# Minibinder contacts on a VRR-NUC domain-containing protein

The binder covers a largely hydrophobic patch of β-strands on its target, a VRR-NUC domain-containing protein. Phenylalanine and isoleucine side chains form the middle of this surface, with loops and a helix around the edge. All structures and outcomes here come from computational prediction, and none has been measured experimentally.

Target sequence: MTKSESDIQSLILIYVTSLPESFAFRMNTGVSNNDGRFTRYGIPGQPDIFMIYRGRFIGVEVKTKTGRQSEKQKQWQRNCERAGGIYILARSVDDVRDRLMSEGLL

The starting design is a three-helix minibinder of 79 residues: MSKKEQVEELKEKIRLNFRILFKILLEDLSEEEYEKLHSELSKVREEVREKMRGVFKDPETLKIYYENKEKVVEEIKRD

A model of the two together, with the target as the first chain:
Amino acid sequence: MTKSESDIQSLILIYVTSLPESFAFRMNTGVSNNDGRFTRYGIPGQPDIFMIYRGRFIGVEVKTKTGRQSEKQKQWQRNCERAGGIYILARSVDDVRDRLMSEGLL
Amino acid sequence: MSKKEQVEELKEKIRLNFRILFKILLEDLSEEEYEKLHSELSKVREEVREKMRGVFKDPETLKIYYENKEKVVEEIKRD
Repeated sequence: MTKSESDIQSLILIYVTSLPESFAFRMNTGVSNNDGRFTRYGIPGQPDIFMIYRGRFIGVEVKTKTGRQSEKQKQWQRNCERAGGIYILARSVDDVRDRLMSEGLL
Repeated sequence: MSKKEQVEELKEKIRLNFRILFKILLEDLSEEEYEKLHSELSKVREEVREKMRGVFKDPETLKIYYENKEKVVEEIKRD
């Protein structure tokens, strides 16, 4: 019963969107096509979900059980944490909830 | 100030928060530039928290907030 990375992302997005004082959305990387025009979205290495929760920026990178961060993802994490943001490498909703609890946000 | 205006102020502060954050994350900044933006981001974070708390405790402003959330997300992605 292995959930795909996309399934895990969806579960996490539902969870964080349900939280009070939360502004969360899925962030795509790469290029998208809008009305026949390609628009670059995102930053190399950015996490899958961006949120502001109780004033704190939080990036959530979702991985399956065996998934690992790329070097660009590691650099994005370092930059985020230097700027005072929280970066969560999550394999489940529980991982996100546990991190929020440890940060005193829950 | 009207309830719609309260929500608009929150939305603009959320957009500003992401704009400053993205500058810090993407641009090659001097130490002076970084410290300036980091200080500004801290102020905006506090403003977002205060305005968000206010919007979430009033069911009417919360309803307006959710009605406009997708538009704000798209604006942030374009910023």

Binder helix 1 lies across the target's strand residues F23, F25, F50, I52 and F57. Helix 2 runs from target R82 and A83 to the loop at target P20, E21 and S22, while helix 3 covers target F23 and F25. Each variant is made from, and compared with, the best design so far. Residues belong to the binder unless identified as the target's.

## The strand patch and its bordering loops

R49F, in helix 2, makes predicted affinity fall sharply. R49 rests against target R54 despite their like charges. Phenylalanine removes that repulsion, yet the binder can no longer be placed reliably. A flexible, polar side chain may suit this loop better than a rigid ring does.

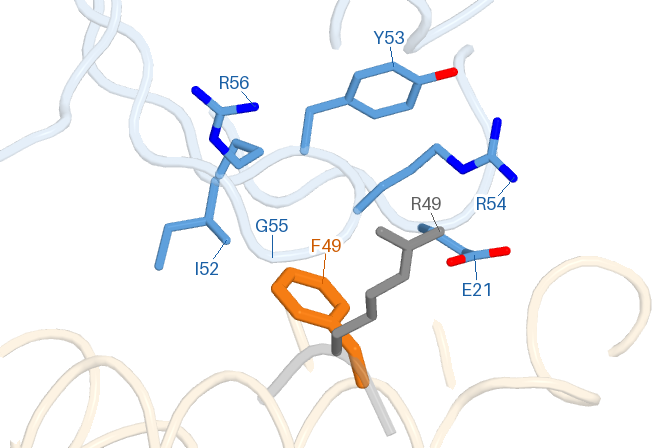
R49F overlaid on the earlier pose near target I52, R54 and G55, with the old side chain gray, the new one orange and target residues blue. Only one of the repeated predictions is pictured each time, with dashes for its possible hydrogen bonds; the discussion ignores those that don't recur across predictions.

V73I, in helix 3, is predicted to be harmless but brings no gain, so it is not kept. Isoleucine touches target F23 and F25 just as valine does, suggesting room for an extra methyl group. Nearby, K69 loses its hydrogen bond to the backbone of target A24.

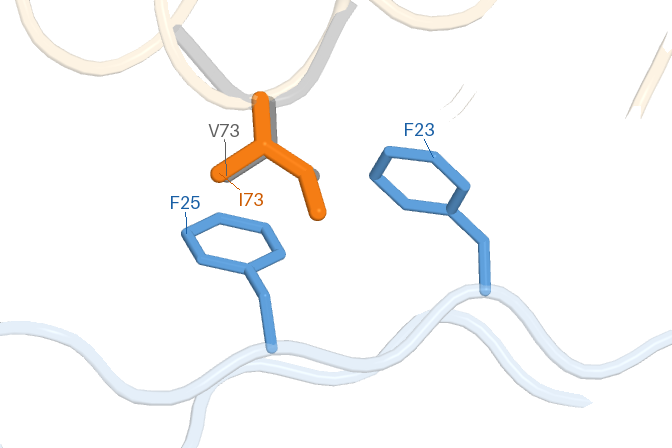
V73I beside target F23 and F25.

With F22A+E74S, predicted affinity decreases greatly. F22 in helix 1 lies against target I43 and F50, whereas E74 in helix 3 has no lasting target contact. The variant's position on the target is uncertain, and the loss cannot be assigned to either substitution.

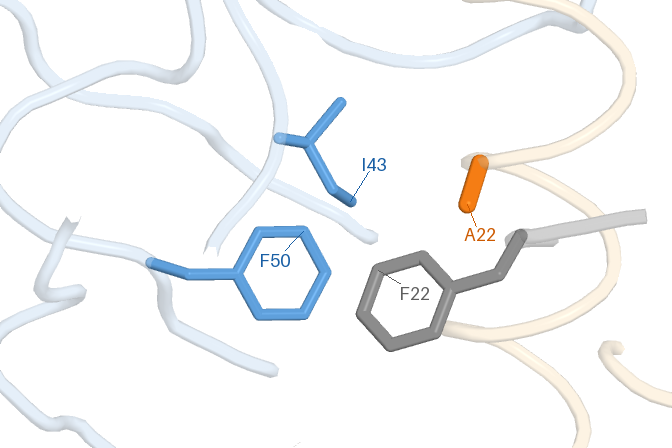
F22A with target I43 and F50.

E74L on its own is predicted to be very harmful. No dependable binding arrangement emerges, and since E74 has no stable contact to lose, the contacts do not explain why. One possibility is that the glutamate supports the binder's own helix or keeps its surface suitably polar.

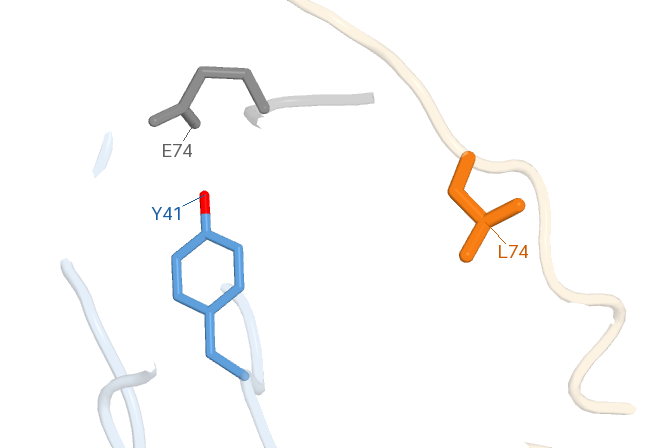
E74L superimposed on the earlier pose, near target Y41.

Predicted affinity falls steeply with F56R, in helix 2. The phenylalanine ring covers target P20 and E21. Arginine could in principle pair with that glutamate, but the modelled complex becomes poorly defined, which suggests that ring packing is worth more here than a complementary charge.

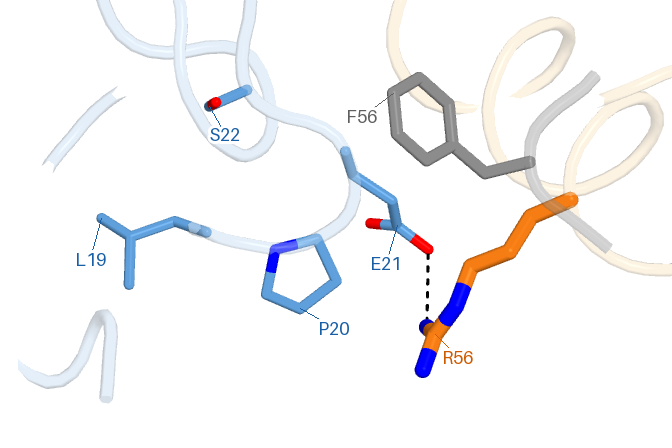
F56R at the target loop containing P20, E21 and S22.

L41K+K77M brings a large decrease in predicted affinity. L41 in helix 2 only grazes target A83, while K77 in helix 3 lies along target F25 and M27 and hydrogen-bonds to the backbone of target R26. The variant has no clear placement. Losing that bond or putting a charge in place of leucine could each be responsible.

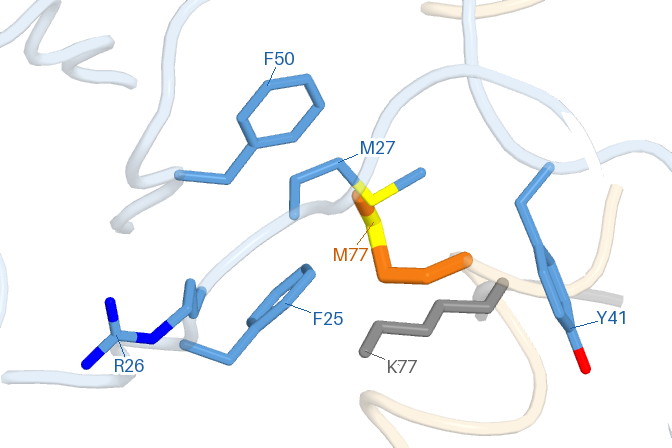
K77M overlaid on the earlier pose, with target F25, R26 and M27.

F18M+F56M is predicted to be strongly harmful. F18 in helix 1 sits at the center of the patch, among target F23, F25, F50, I52 and F57, and F56 covers target P20 and E21. With both rings replaced, the binding geometry is unresolved. Methionine is hydrophobic but flexible, so shape probably matters at one or both sites.

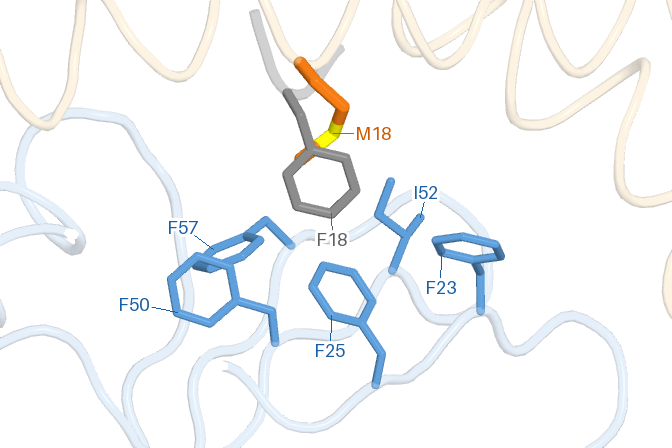
F18M on the earlier pose, amid target F23, F25, F50, I52 and F57.

For R45A+M52K, both in helix 2, predicted affinity falls a long way. R45 hydrogen-bonds to the backbone of target A83, and M52 rests on target E21 and S22. Alanine cannot make that side-chain bond, and lysine puts a charge where a nonpolar chain sat. Either might explain why the variant lacks a credible fit.

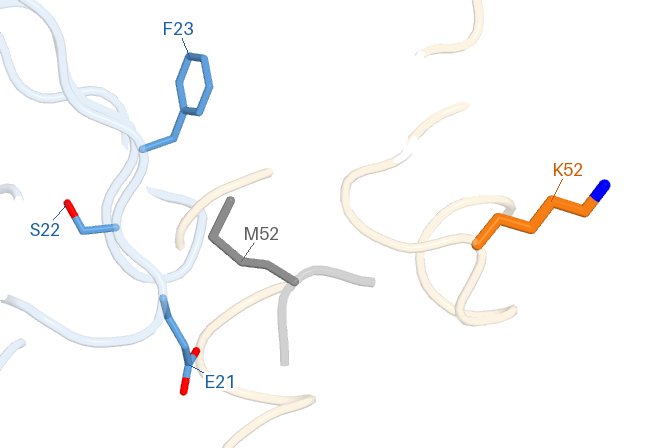
M52K placed on the earlier pose, next to target E21, S22 and F23.

L25Q+Y65F decreases predicted affinity severely. L25 in helix 1 meets W76 and N79 on the target helix, while Y65 in helix 3 touches target F23 and hydrogen-bonds to the backbone of target S22. The pair makes a hydrophobic contact polar and removes a hydroxyl. The binder's placement becomes doubtful, and the two effects cannot be separated.

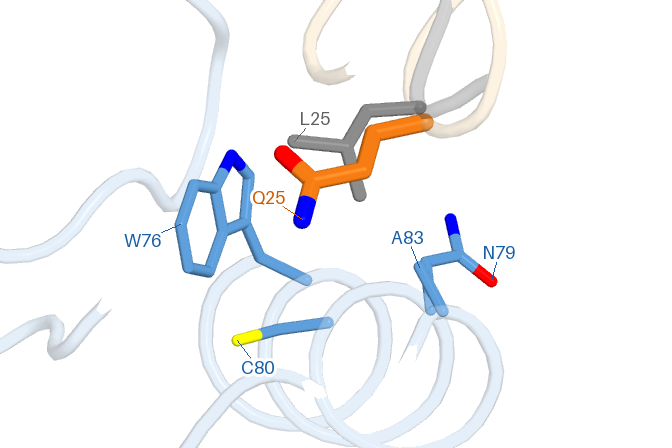
L25Q overlaid on the earlier pose, facing target W76 and N79.

## The strand patch and the target helix

With N17H, in helix 1, predicted affinity rises sharply. Asparagine touches target I52, and histidine keeps that contact while also reaching target F57. Its ring probably covers the hydrophobic strands better while remaining polar. Helix 2 gains contacts too: H38 hydrogen-bonds to the backbone of target R82, R49 meets target G55, and M52 reaches target F23. This variant becomes the best design so far, and H17 is carried forward.

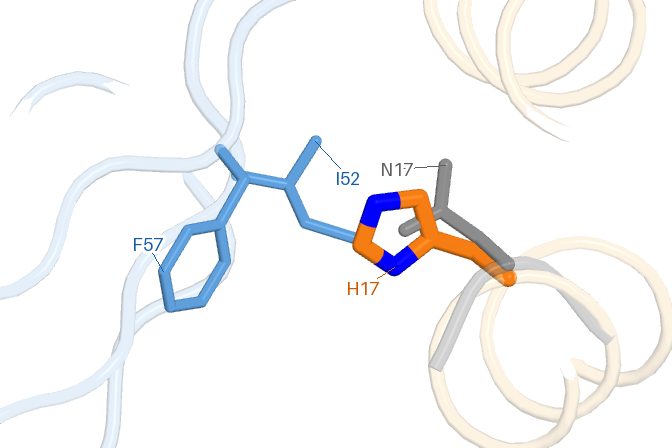
N17H beside target I52 and F57.

R45L+K69L is predicted to be highly harmful. R45 hydrogen-bonds to the backbone of target A83, and K69 in helix 3 does so at target A24 while leaning on target F23. Neither leucine holds a target contact. The binder shifts, separating F22 from target I43 and Y65 from target F23, so one or both backbone bonds may help to position it.

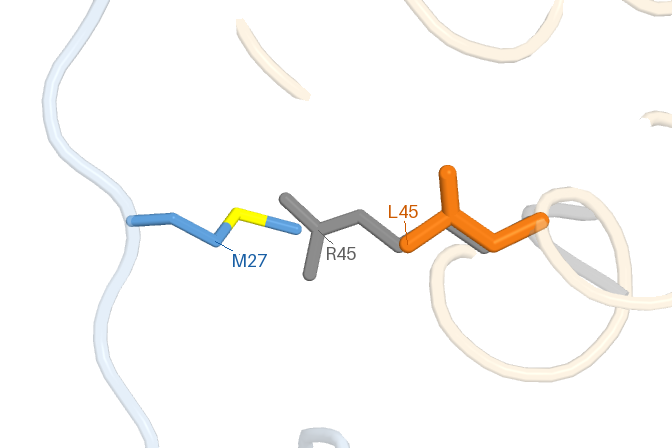
R45L near target M27, with the old binder overlaid on the new pose.

Y34W, in helix 2, leaves predicted affinity essentially unchanged. Tyrosine lies against target R82 and hydrogen-bonds to its backbone and side chain. Tryptophan gives up those bonds and rests on target R82 and A83. Meanwhile E31 forms a salt bridge with target R82, and H38 moves its backbone bond from target R82 to A83. The gains and losses appear to balance, and Y34 stays.

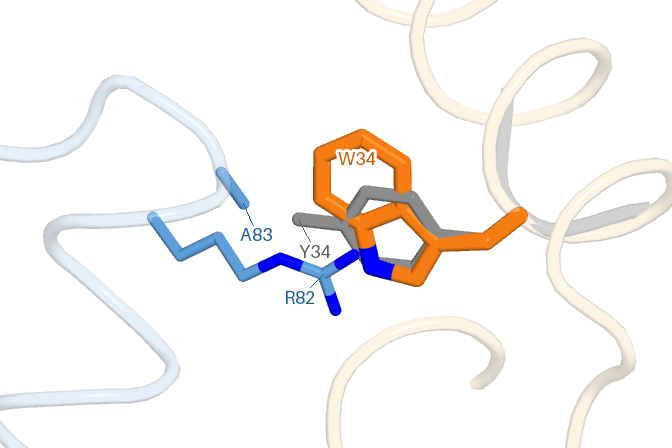
Y34W against target R82 and A83.

Predicted affinity decreases steeply for F18V+Y66L. Valine is much smaller than the ring that spans target F23, F25, F50, I52 and F57, whereas Y66 in helix 3 only brushes target T17. The prediction gives no trustworthy complex. A gap at the center is a plausible cause, although Y66L may contribute.

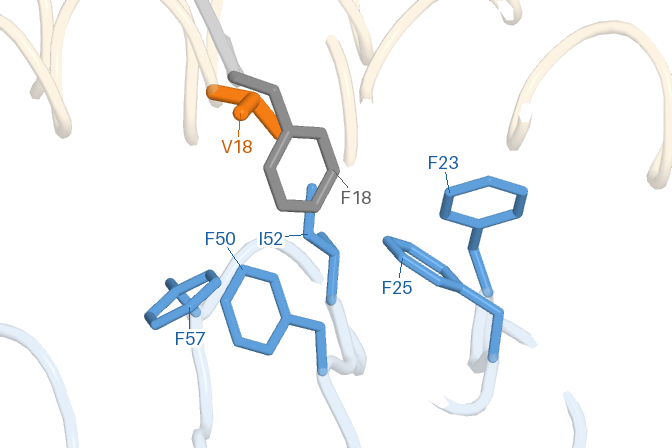
F18V among target F23, F25, F50, I52 and F57.

## The loop contacts and the flanks of the patch

F56V makes predicted affinity fall heavily. Valine replaces the ring over target P20 and E21 with a short, branched group, and the binder has no well-defined position. Together with F56R, this suggests that the loop favors a broad aromatic face, and that being nonpolar is not enough.

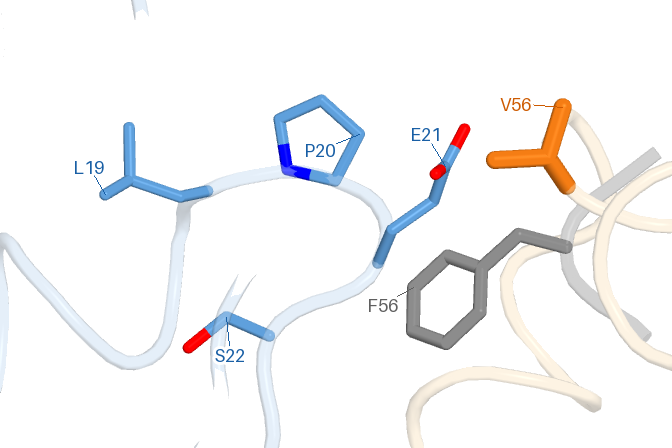
F56V superimposed on the earlier pose, by target P20 and E21.

F22Y+Y34A is predicted to be very harmful. Y22 keeps the contact with target I43 but loses target F50, and A34 retains none of the tyrosine's interactions with target R82. The binder moves, and H38 also loses its bond to that arginine's backbone. Since tryptophan is tolerated at position 34, lost bulk there may matter, but so may the new hydroxyl at position 22.

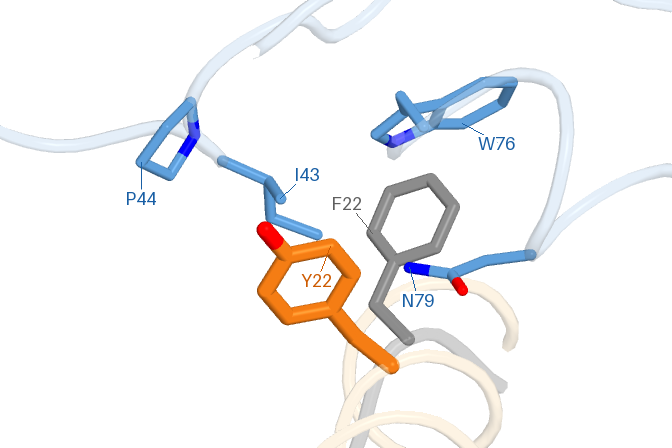
F22Y near target I43, P44, W76 and N79, with the old binder laid over the new pose.

F22K+V73I increases predicted affinity, and both substitutions are carried forward. K22 gives up the ring's contacts with target I43 and F50 and makes no lasting new ones. I73 touches target F23 and F25 as valine did, and H38 loses its bond to the backbone of target R82. These contacts do not explain the gain. The earlier neutral result for V73I points toward the lysine, but it was obtained without H17, so the credit stays with the pair.

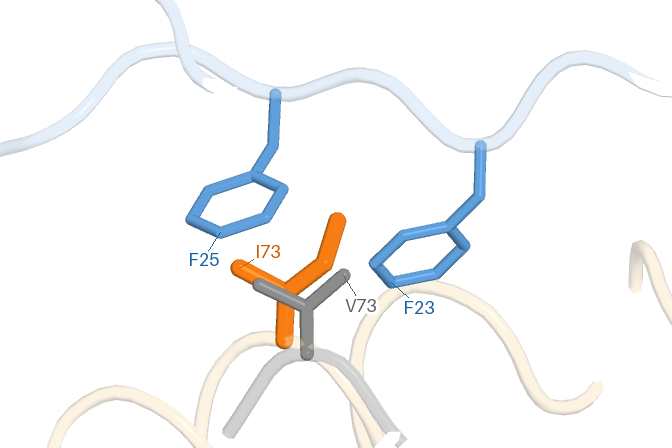
V73I with target F23 and F25.

Predicted affinity holds about level with L26I, in helix 1. Both isomers lie against target I43, so this hydrophobic contact seems indifferent to where the side chain branches. The best design so far keeps L26.

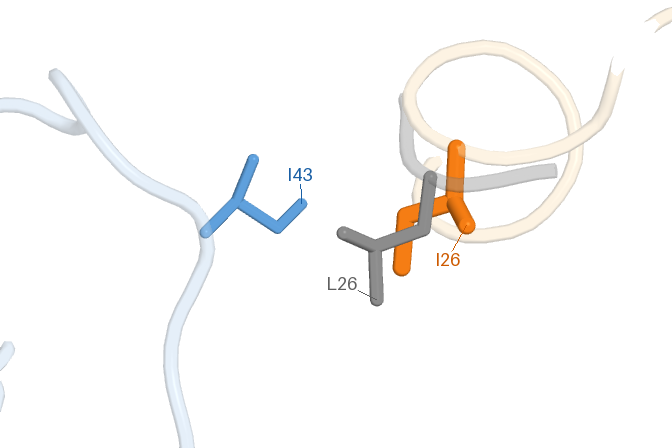
L26I next to target I43.

L41F+R78K is predicted to be harmful. Phenylalanine, like leucine, only skims target A83, and position 78 in helix 3 has no persistent contact with either side chain. Elsewhere, M52 loses target F23, and R45 gains a bond to the backbone of target G84 but comes near the like charge of target R56. The larger residue at 41 may nudge helix 2, though its effect is not isolated.

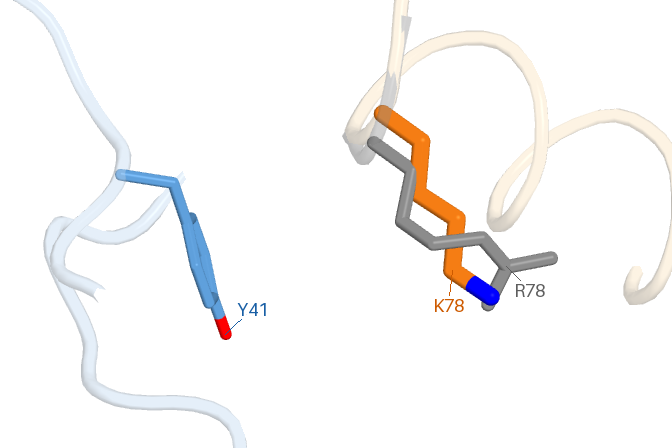
R78K with target Y41.

With M52L+Y65F, predicted affinity falls sharply. M52 stretches along target E21, S22 and F23, while Y65 touches target F23 and hydrogen-bonds to the backbone of target S22. The variant cannot be positioned with any certainty. Both variants containing Y65F fare badly, which casts suspicion on the missing hydroxyl, but branched leucine may also fit this loop poorly.

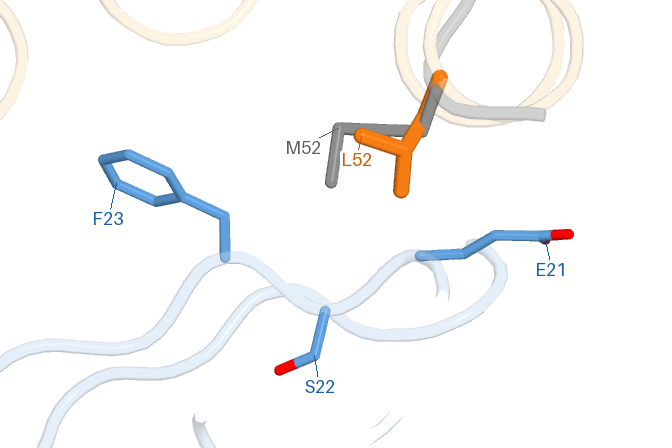
M52L overlaid on the earlier pose, alongside target E21, S22 and F23.

## The whole interface

The best design overall is N17H+F22K+V73I, with a confidently modelled interface and much higher predicted affinity than the starting design.

Final sequence: MSKKEQVEELKEKIRLHFRILKKILLEDLSEEEYEKLHSELSKVREEVREKMRGVFKDPETLKIYYENKEKVIEEIKRD

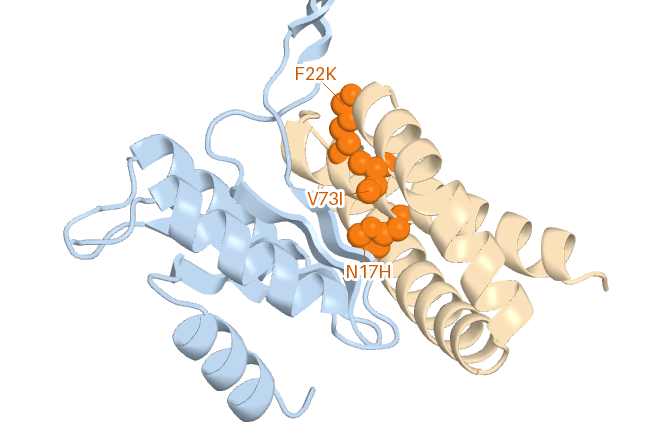
The final complex, with the target pale blue, the binder pale orange and the side chains that differ from the start as orange spheres.

The predictions favor hydrophobic cover for the target's strands: F18 at the center, I14, V72, I73 and I76 around target F23, and L21 on target F57. Histidine at 17, spanning target I52 and F57, is the only substitution shown to help by itself. At the edges, the predictions favor an aromatic ring at 56 over target P20, and arginine over phenylalanine at 49. They accept tyrosine or tryptophan at 34, leucine or isoleucine at 26, and valine or isoleucine at 73. Position 22 needs no ring and carries lysine in the best design.

Around this core, the best design retains L25 and M52 for packing, and R45, Y65, K69 and K77 for hydrogen bonds to the target backbone. Keeping them is the cautious choice, although the evidence for these residues, as for F18, comes from paired substitutions. The predictions argue against shrinking the rings at 18 and 56, and against replacing polar side chains at the rim with hydrophobic ones, even at E74, which has no stable contact with the target.